Student: How does a nanobody grip a site that mixes greasy helix surface, strand backbone and scattered charges? The target is a DAGKc domain-containing protein from flowering plants.

Target sequence: MEQQPISSQVKINKTQTTLTLTTTDGKLRWNDGSRERCITIEREVLGFGIEEKEGFLVRVKALVEKESGSCIIRGGGIDKGGGKGIRKREDFLFQFFDEDSFKIFCQKFREFLDSLDRPKRLLVIVNPFGGKRIALKIYNDEVKPLLDAADIEYTMQETQYQLHAKEIVRSLDLSRYDGVVCVSGDGILVEVVNGLLERKDWDTAIKMPLGIVLAGLLLY

Starting nanobody: QVQLQESGGGLVQAGGSLRLSCAASGSTGGIVIMGWYRQAPGKLRELVAAISRSGGTFYADSVKGRFTISRDNAKNTVYLQMNSLKAEDTAVYYCNAFRLRGFWVDHYWGQGTQVTVSS

The predicted pose of the binder on its target:
Amino acid sequence: MEQQPISSQVKINKTQTTLTLTTTDGKLRWNDGSRERCITIEREVLGFGIEEKEGFLVRVKALVEKESGSCIIRGGGIDKGGGKGIRKREDFLFQFFDEDSFKIFCQKFREFLDSLDRPKRLLVIVNPFGGKRIALKIYNDEVKPLLDAADIEYTMQETQYQLHAKEIVRSLDLSRYDGVVCVSGDGILVEVVNGLLERKDWDTAIKMPLGIVLAGLLLY
Amino acid sequence: QVQLQESGGGLVQAGGSLRLSCAASGSTGGIVIMGWYRQAPGKLRELVAAISRSGGTFYADSVKGRFTISRDNAKNTVYLQMNSLKAEDTAVYYCNAFRLRGFWVDHYWGQGTQVTVSS
Repeated sequence: MEQQPISSQVKINKTQTTLTLTTTDGKLRWNDGSRERCITIEREVLGFGIEEKEGFLVRVKALVEKESGSCIIRGGGIDKGGGKGIRKREDFLFQFFDEDSFKIFCQKFREFLDSLDRPKRLLVIVNPFGGKRIALKIYNDEVKPLLDAADIEYTMQETQYQLHAKEIVRSLDLSRYDGVVCVSGDGILVEVVNGLLERKDWDTAIKMPLGIVLAGLLLY
Repeated sequence: QVQLQESGGGLVQAGGSLRLSCAASGSTGGIVIMGWYRQAPGKLRELVAAISRSGGTFYADSVKGRFTISRDNAKNTVYLQMNSLKAEDTAVYYCNAFRLRGFWVDHYWGQGTQVTVSS
């Protein structure tokens, strides 16, 4: 059973095109003047904002996957991995031509994003000793801007010594957070899992969503 | 989905050796860390050793110098060579894998393999 897609005429990069939101496969589609563009909302859209001062303008904030065999790397993107794991921060500005289409699209897009059950409150643990002290730079330059773009509430805590991340999560009030994100170093993720396993409520605690940002090669 | 299958456990005399293997199957392309945890009766599960995709290793202090973790990335298999085994190494050993799903990490656990060290 195919749900009704939401299509609107929009302008992007001086190209008039049809922007289509299909909730059955979670895709946002438009033609950029030469071929169909397609981004997967669940994996590639961080969020969106509305800029109404010059018409009905939607900014879609994305982290776009590089497609194999046809990838074009736009300037300003950071290539952090080999081949198919590369993602690049990109905004798409869609100018709508009428208010009704704009309102319907924004309402449905918001409803779809909300349905993804994304974590909204994160503890971010940064190990400044990992990656030879580049972890704070990764946090400030890559992680914080992504969390801000996704409108995620977060608390950042630096580790002060070896095994500190383990202690932090061993005593963590799990009810305050929807997930824990580790910044830099293979060891910090291992510390976190080990700390969760040392809790009295370990069977529940190890279900806490965990994210990691690795220096250099596989950063998303 | 990732499935982990352990093998190589068994009964061994103190001072002896065992080699554990864990093969990952399914959607393995995003696995960034594999490792071994163990759980003795009445104790919490604890880390033994872990290895990253790039080859970086981590060992619990209690096994340093006696255990060696290694990884065959082509086979998505991790090995734990356990030498100079002691009675306190008796436990169920669980394979673990961390797989990236975009920003997030999924963890997967094997069913465990029993290692028993008799004196």

Tutor: It has to cover nonpolar side chains without leaving polar groups buried and unpaired. All structures and binding outcomes here are a model's in silico predictions, not measurements. Numbering runs sequentially along each chain, with no antibody scheme, and the parent sequence is the best design so far.

Student: In the first round, binder I33 touches target D186 and L189, F103 touches target V181, and V105 lies against target L189 and L210 to I212, hydrogen bonding to L210's backbone. Is I33R/F103V/V105T bad news for binding?

Tutor: Yes, predicted binding is far worse. No reliable pose emerges, so contacts cannot explain it. Making two nonpolar contact residues polar may contribute.

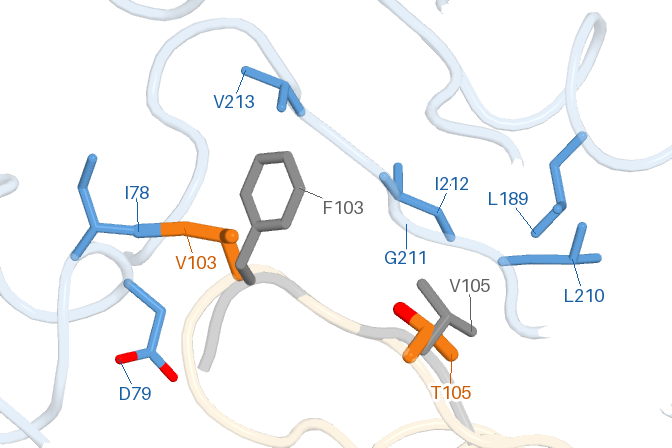
Binder V105T and F103V are shown near target L189, L210 and I212, with old side chains gray, new ones orange and target residues blue. Throughout, dashed lines are the polar contacts of just the one model drawn; the discussion ignores those that don't recur across predictions.

Student: Binder V32 grazes target L214, and F98 rests on target L189 and V193. Does V32I/F98M improve binding?

Tutor: Yes, the prediction improves, making this the parent sequence. I32 brushes target D186 and L189, while M98 keeps the ring's partners. Flexible methionine may fit the helix better, though neither substitution is isolated.

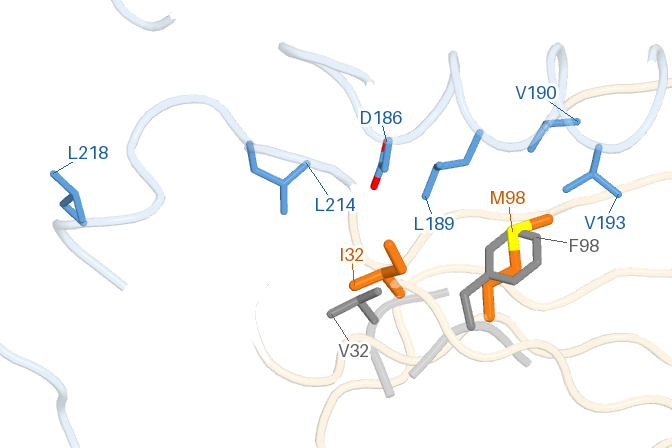
Binder F98M and V32I appear with target D186, L189, V193 and L214.

Student: Binder I33 now covers target D186, L189 and V190, R53 skims D186, and F58 covers target G187 and V190. Does I33H/R53Q/F58V cost us anything?

Tutor: Yes, some predicted binding is lost. The pose shifts, and H33 hydrogen bonds to D186 but leaves its nonpolar neighbours, while Q53 and V58 make no lasting contact. Uncovering the helix probably outweighs the new bond.

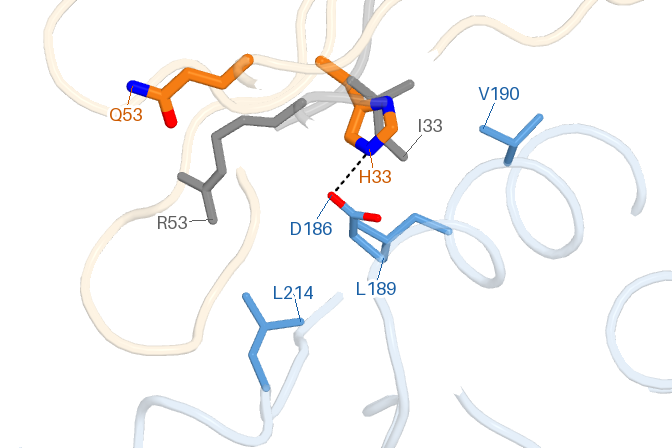
Binder I33H and R53Q appear with target D186, L189 and V190.

Student: Binder F58 still sits on target G187 and V190, and R101 has no stable partner. Does the F58I/R101H variant hold on as well?

Tutor: No, it is predicted to hold less well. I58 touches the same residues and H101 stays free, so the contacts leave this loss unexplained.

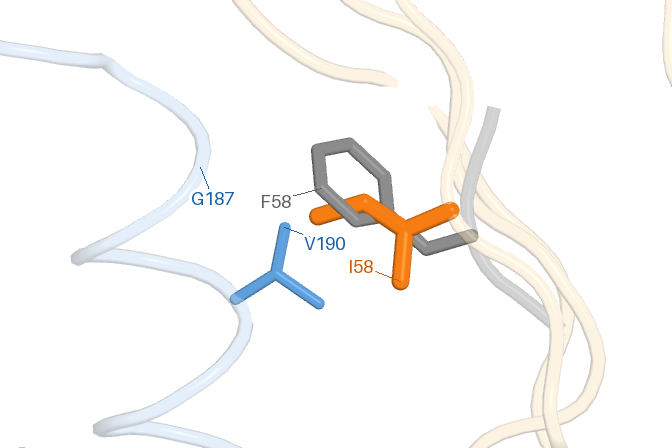
Binder F58I is shown beside target G187 and V190.

Student: Binder G56 and G102 make no lasting contact, while F103 touches target G211 and pairs its backbone with target I212. Is G56R/G102D/F103I bad news?

Tutor: No, the prediction is good news, and all three substitutions enter the parent sequence. D102 forms a salt bridge with target R87, I103 keeps the backbone bond, and R56 stays free. Binder W104 also gains target V181. The charge pair plausibly helps, but its share is unknown.

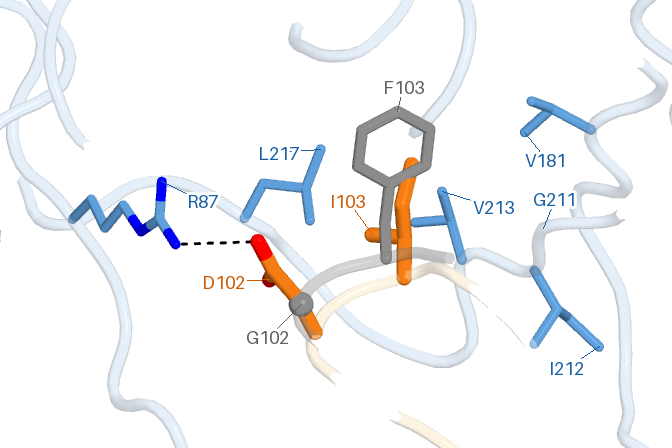
Binder F103I and G102D appear with target R87, V181, G211 and I212.

Student: Binder A50 touches target V190, D102 pairs with target R87, and I103 bonds to target I212. Does A50L/D102E/I103W improve binding?

Tutor: No, it makes modelled binding much worse. The bridge and backbone bond survive, and W103 reaches target V213. However, L50 loses V190, and framework Y37 and L47 lose contacts with the same helix. Leucine may be too large where alanine fits.

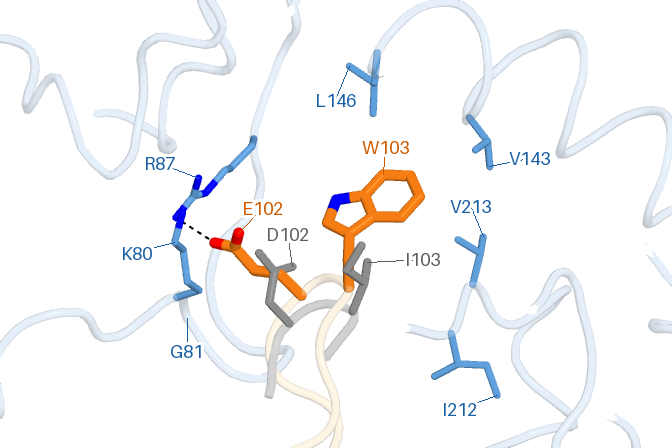
Binder I103W and D102E appear with target R87, I212 and V213.

Student: In CDR2, T57 is free and F58 covers target G187 and V190. In CDR3, V105 lies on target L189 and L210, and H107 grazes target V193 and L210. Does T57L/F58D/V105I/H107L cost us anything?

Tutor: No, it gains predicted binding and becomes the parent sequence. I105 keeps the backbone bond to L210 and adds target I212, while L107 settles against target V193 and I206. D58 retains V190, L57 is free, and binder R56 reaches G187. Fuller nonpolar packing by CDR3 is a likely reason, although four substitutions arrive together.

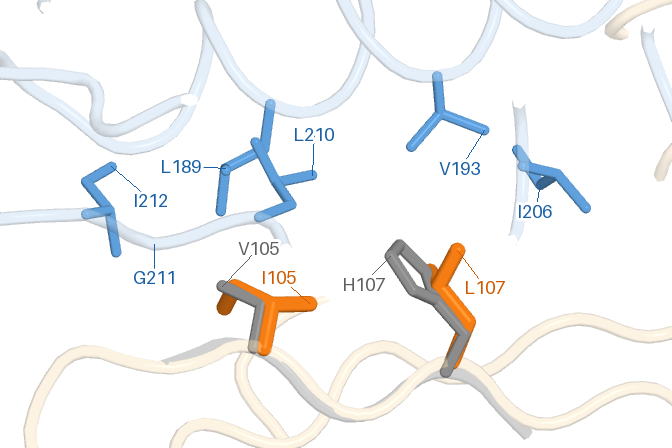
Binder V105I and H107L appear with target L189, V193, I206, L210 and I212.

Student: In this parent sequence, D102 pairs with target R43, A50 touches target V190, and L107 touches target V193 and I206. Does A50S/D102N/L107Y hold on as well?

Tutor: No, the computed hold is weaker. Y107 keeps its partners, but N102 loses the bridge and only brushes target Y220. S50 scarcely reaches V190, and binder I33 and L47 lose it. Both lost charge and looser packing could matter.

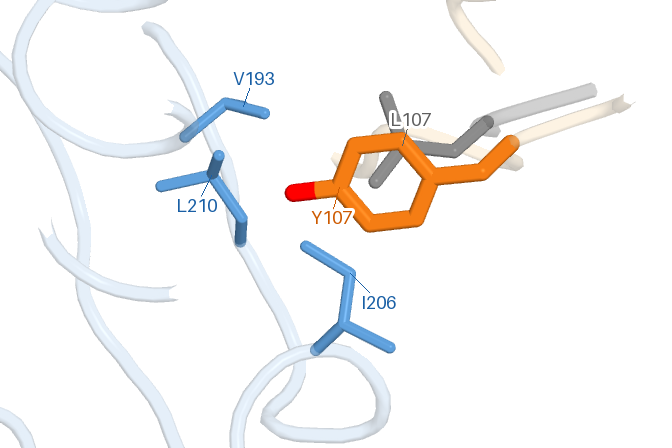
Binder L107Y is shown beside target V193, I206 and L210.

Student: Binder M98 spans target L189, V190 and V193, and I105 meets target L189, L210 and I212. Is M98V/I105L bad news?

Tutor: Yes, predicted binding falls. L105 keeps those contacts and adds target G211, but V98 loses the helix. Valine is probably too short to reach it.

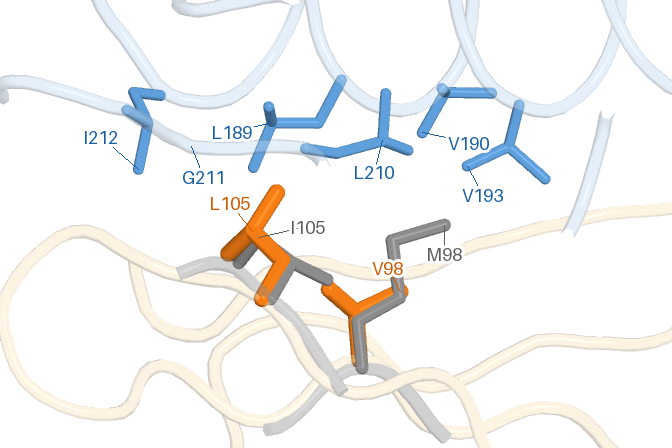
Binder I105L and M98V appear with target L189, V190, V193 and L210.

Student: Binder S54 hydrogen bonds to target D186, and D102 pairs with target R43. Does S54G/D102E improve binding?

Tutor: No, the prediction is roughly neutral, so the parent sequence stays. G54 loses the bond, while E102 bridges target R43 and R87 but approaches the like charge of target E65. These effects may cancel, or each may be small.

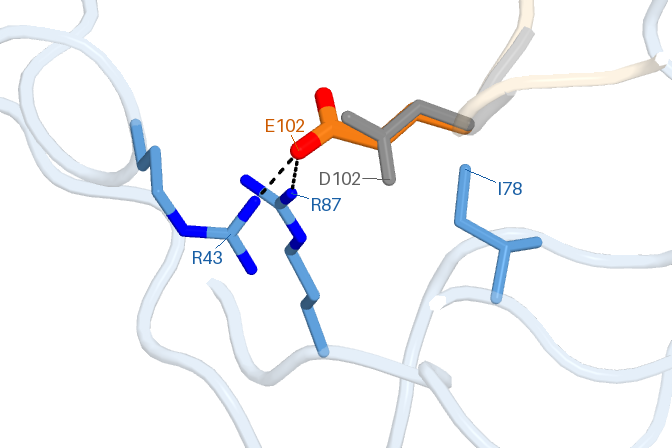
Binder D102E is shown beside target R43, I78 and R87.

Student: Binder S52 and S54 both hydrogen bond to target D186. Does S52A/S54G cost us anything?

Tutor: No, predicted binding holds, though the substitutions are not kept. Both bonds disappear, with A52 just grazing D186. Such bonds may gain little over bonds to water.

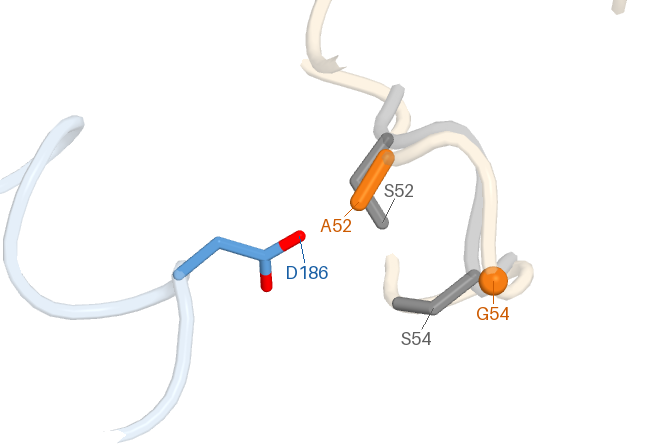
Binder S52A and S54G appear with target D186.

Student: Going into the next round, binder R53 is free, D58 touches target V190, and D102 pairs with target R43. Does R53K/D58E/D102E hold on as well?

Tutor: Yes, about as well in the prediction, and the parent sequence stays. Each substitution keeps its charge and any partner, suggesting that these positions tolerate modest changes in length.

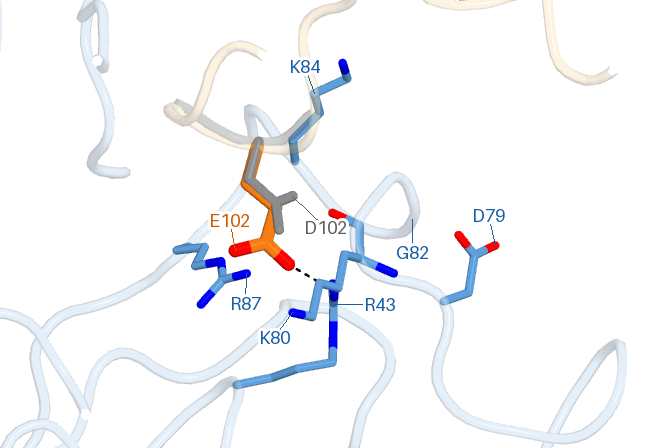
Binder D102E is shown beside target R43, K80, K84 and R87.

Student: Binder I32 brushes target D186 and L189, and S52 hydrogen bonds to D186. Is I32A/S52W bad news?

Tutor: Yes, binding is expected to weaken. A32 loses contact, and W52 covers target D186, L189 and V190 while binder I33 loses all three. The large ring seems to displace a useful neighbour.

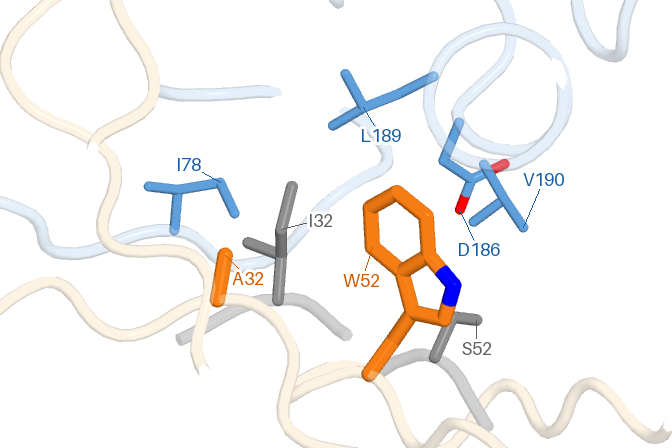
Binder S52W and I32A appear with target D186, L189 and V190.

Student: Binder I33 covers target D186, L189 and V190, and I103 bonds to target I212. Does I33R/I103W improve binding?

Tutor: No, it makes predicted binding worse. W103 keeps the backbone bond and touches target V181, but R33 retains only target V190, with no salt bridge to D186. Framework Y37 gains a hydrogen bond to target N194, yet it and L47 lose packing on the helix. Arginine may suit this largely nonpolar patch poorly, though tryptophan could share the blame.

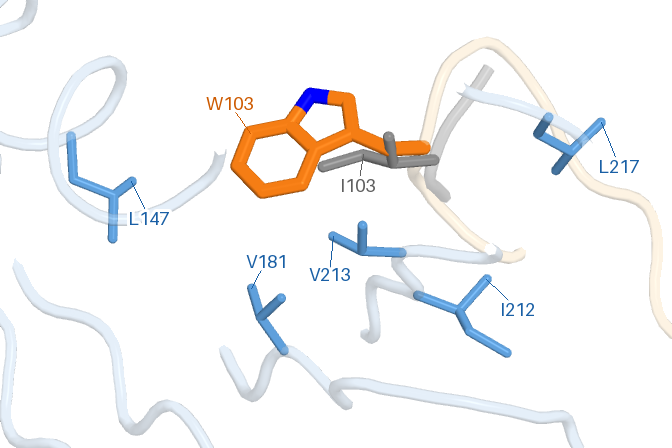
Binder I103W is shown beside target V181, I212 and V213.

Student: Binder R56 touches target G187, M98 spans the helix, and I105 meets target L189, L210 and I212. Does R56N/M98I/I105Y cost us anything?

Tutor: Yes, a great deal of predicted binding. There is no dependable pose to inspect, but branching at 98 and a bulky ring at 105 might spoil the fit around L189.

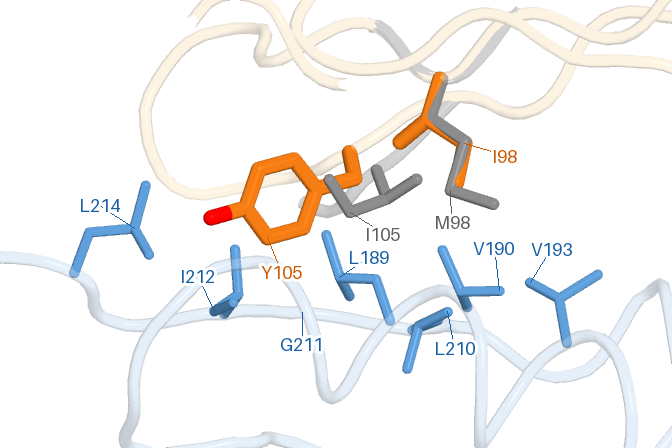
Binder I105Y and M98I are laid onto the parent sequence's pose beside target L189, V193, L210 and I212.

Student: Binder I33 rests on target D186, L189 and V190, and R56 on target G187. With D102 paired to target R43, does I33W/R56M/D102E hold on as well?

Tutor: Yes, modelled binding is about the same, so the parent sequence stays. W33 covers D186 and V190 and bonds to D186's backbone, while M56 makes only glancing contact. E102 bridges target R43 and R87 near target E65. Binder S52 and D58 lose their contacts, so gains and losses may balance.

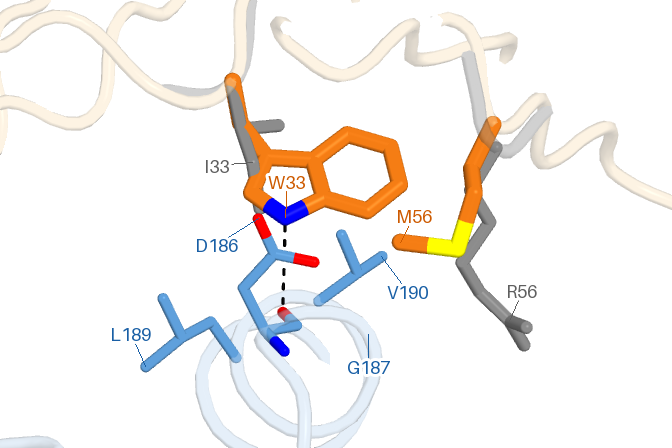
Binder I33W and R56M appear with target D186, G187, L189 and V190.

Student: Which design is best overall?

Tutor: The one carrying V32I/G56R/T57L/F58D/F98M/G102D/F103I/V105I/H107L, predicted to bind far better than the start.

Final sequence: QVQLQESGGGLVQAGGSLRLSCAASGSTGGIIIMGWYRQAPGKLRELVAAISRSGRLDYADSVKGRFTISRDNAKNTVYLQMNSLKAEDTAVYYCNAMRLRDIWIDLYWGQGTQVTVSS

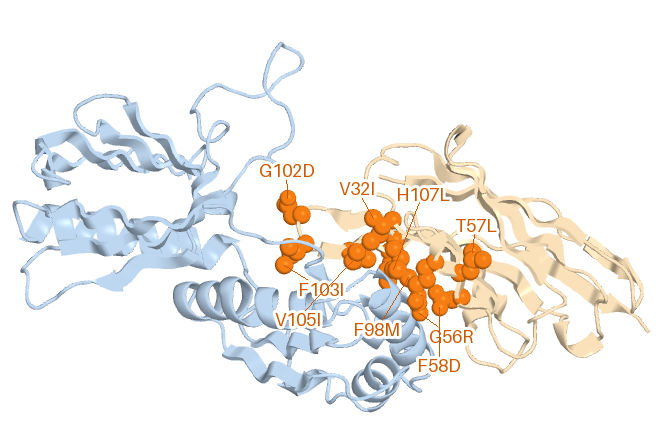
The whole final complex shows the target in pale blue and the binder in pale orange, with side chains that differ from the start as orange spheres.

Student: What does this target want from a binder?

Tutor: The predictions favor nonpolar cover for target L189, V190, V193 and L197, supplied by binder I33, a small A50, a flexible M98 and framework Y37, L47 and W109. In CDR3, they favor backbone pairing from 103 and 105 to target I212 and L210, with W104 against the strand and aliphatic side chains at 105 and 107. Either acid at binder 102 can meet target R43 or R87, whereas the serine bonds to target D186 appear dispensable.

Since substitutions come in groups, the warnings are inferences. The predictions disfavor designs with arginine or histidine at binder 33, bulk at 50 or 52, valine or isoleucine at 58 or 98, tryptophan at 103, and threonine or tyrosine at 105.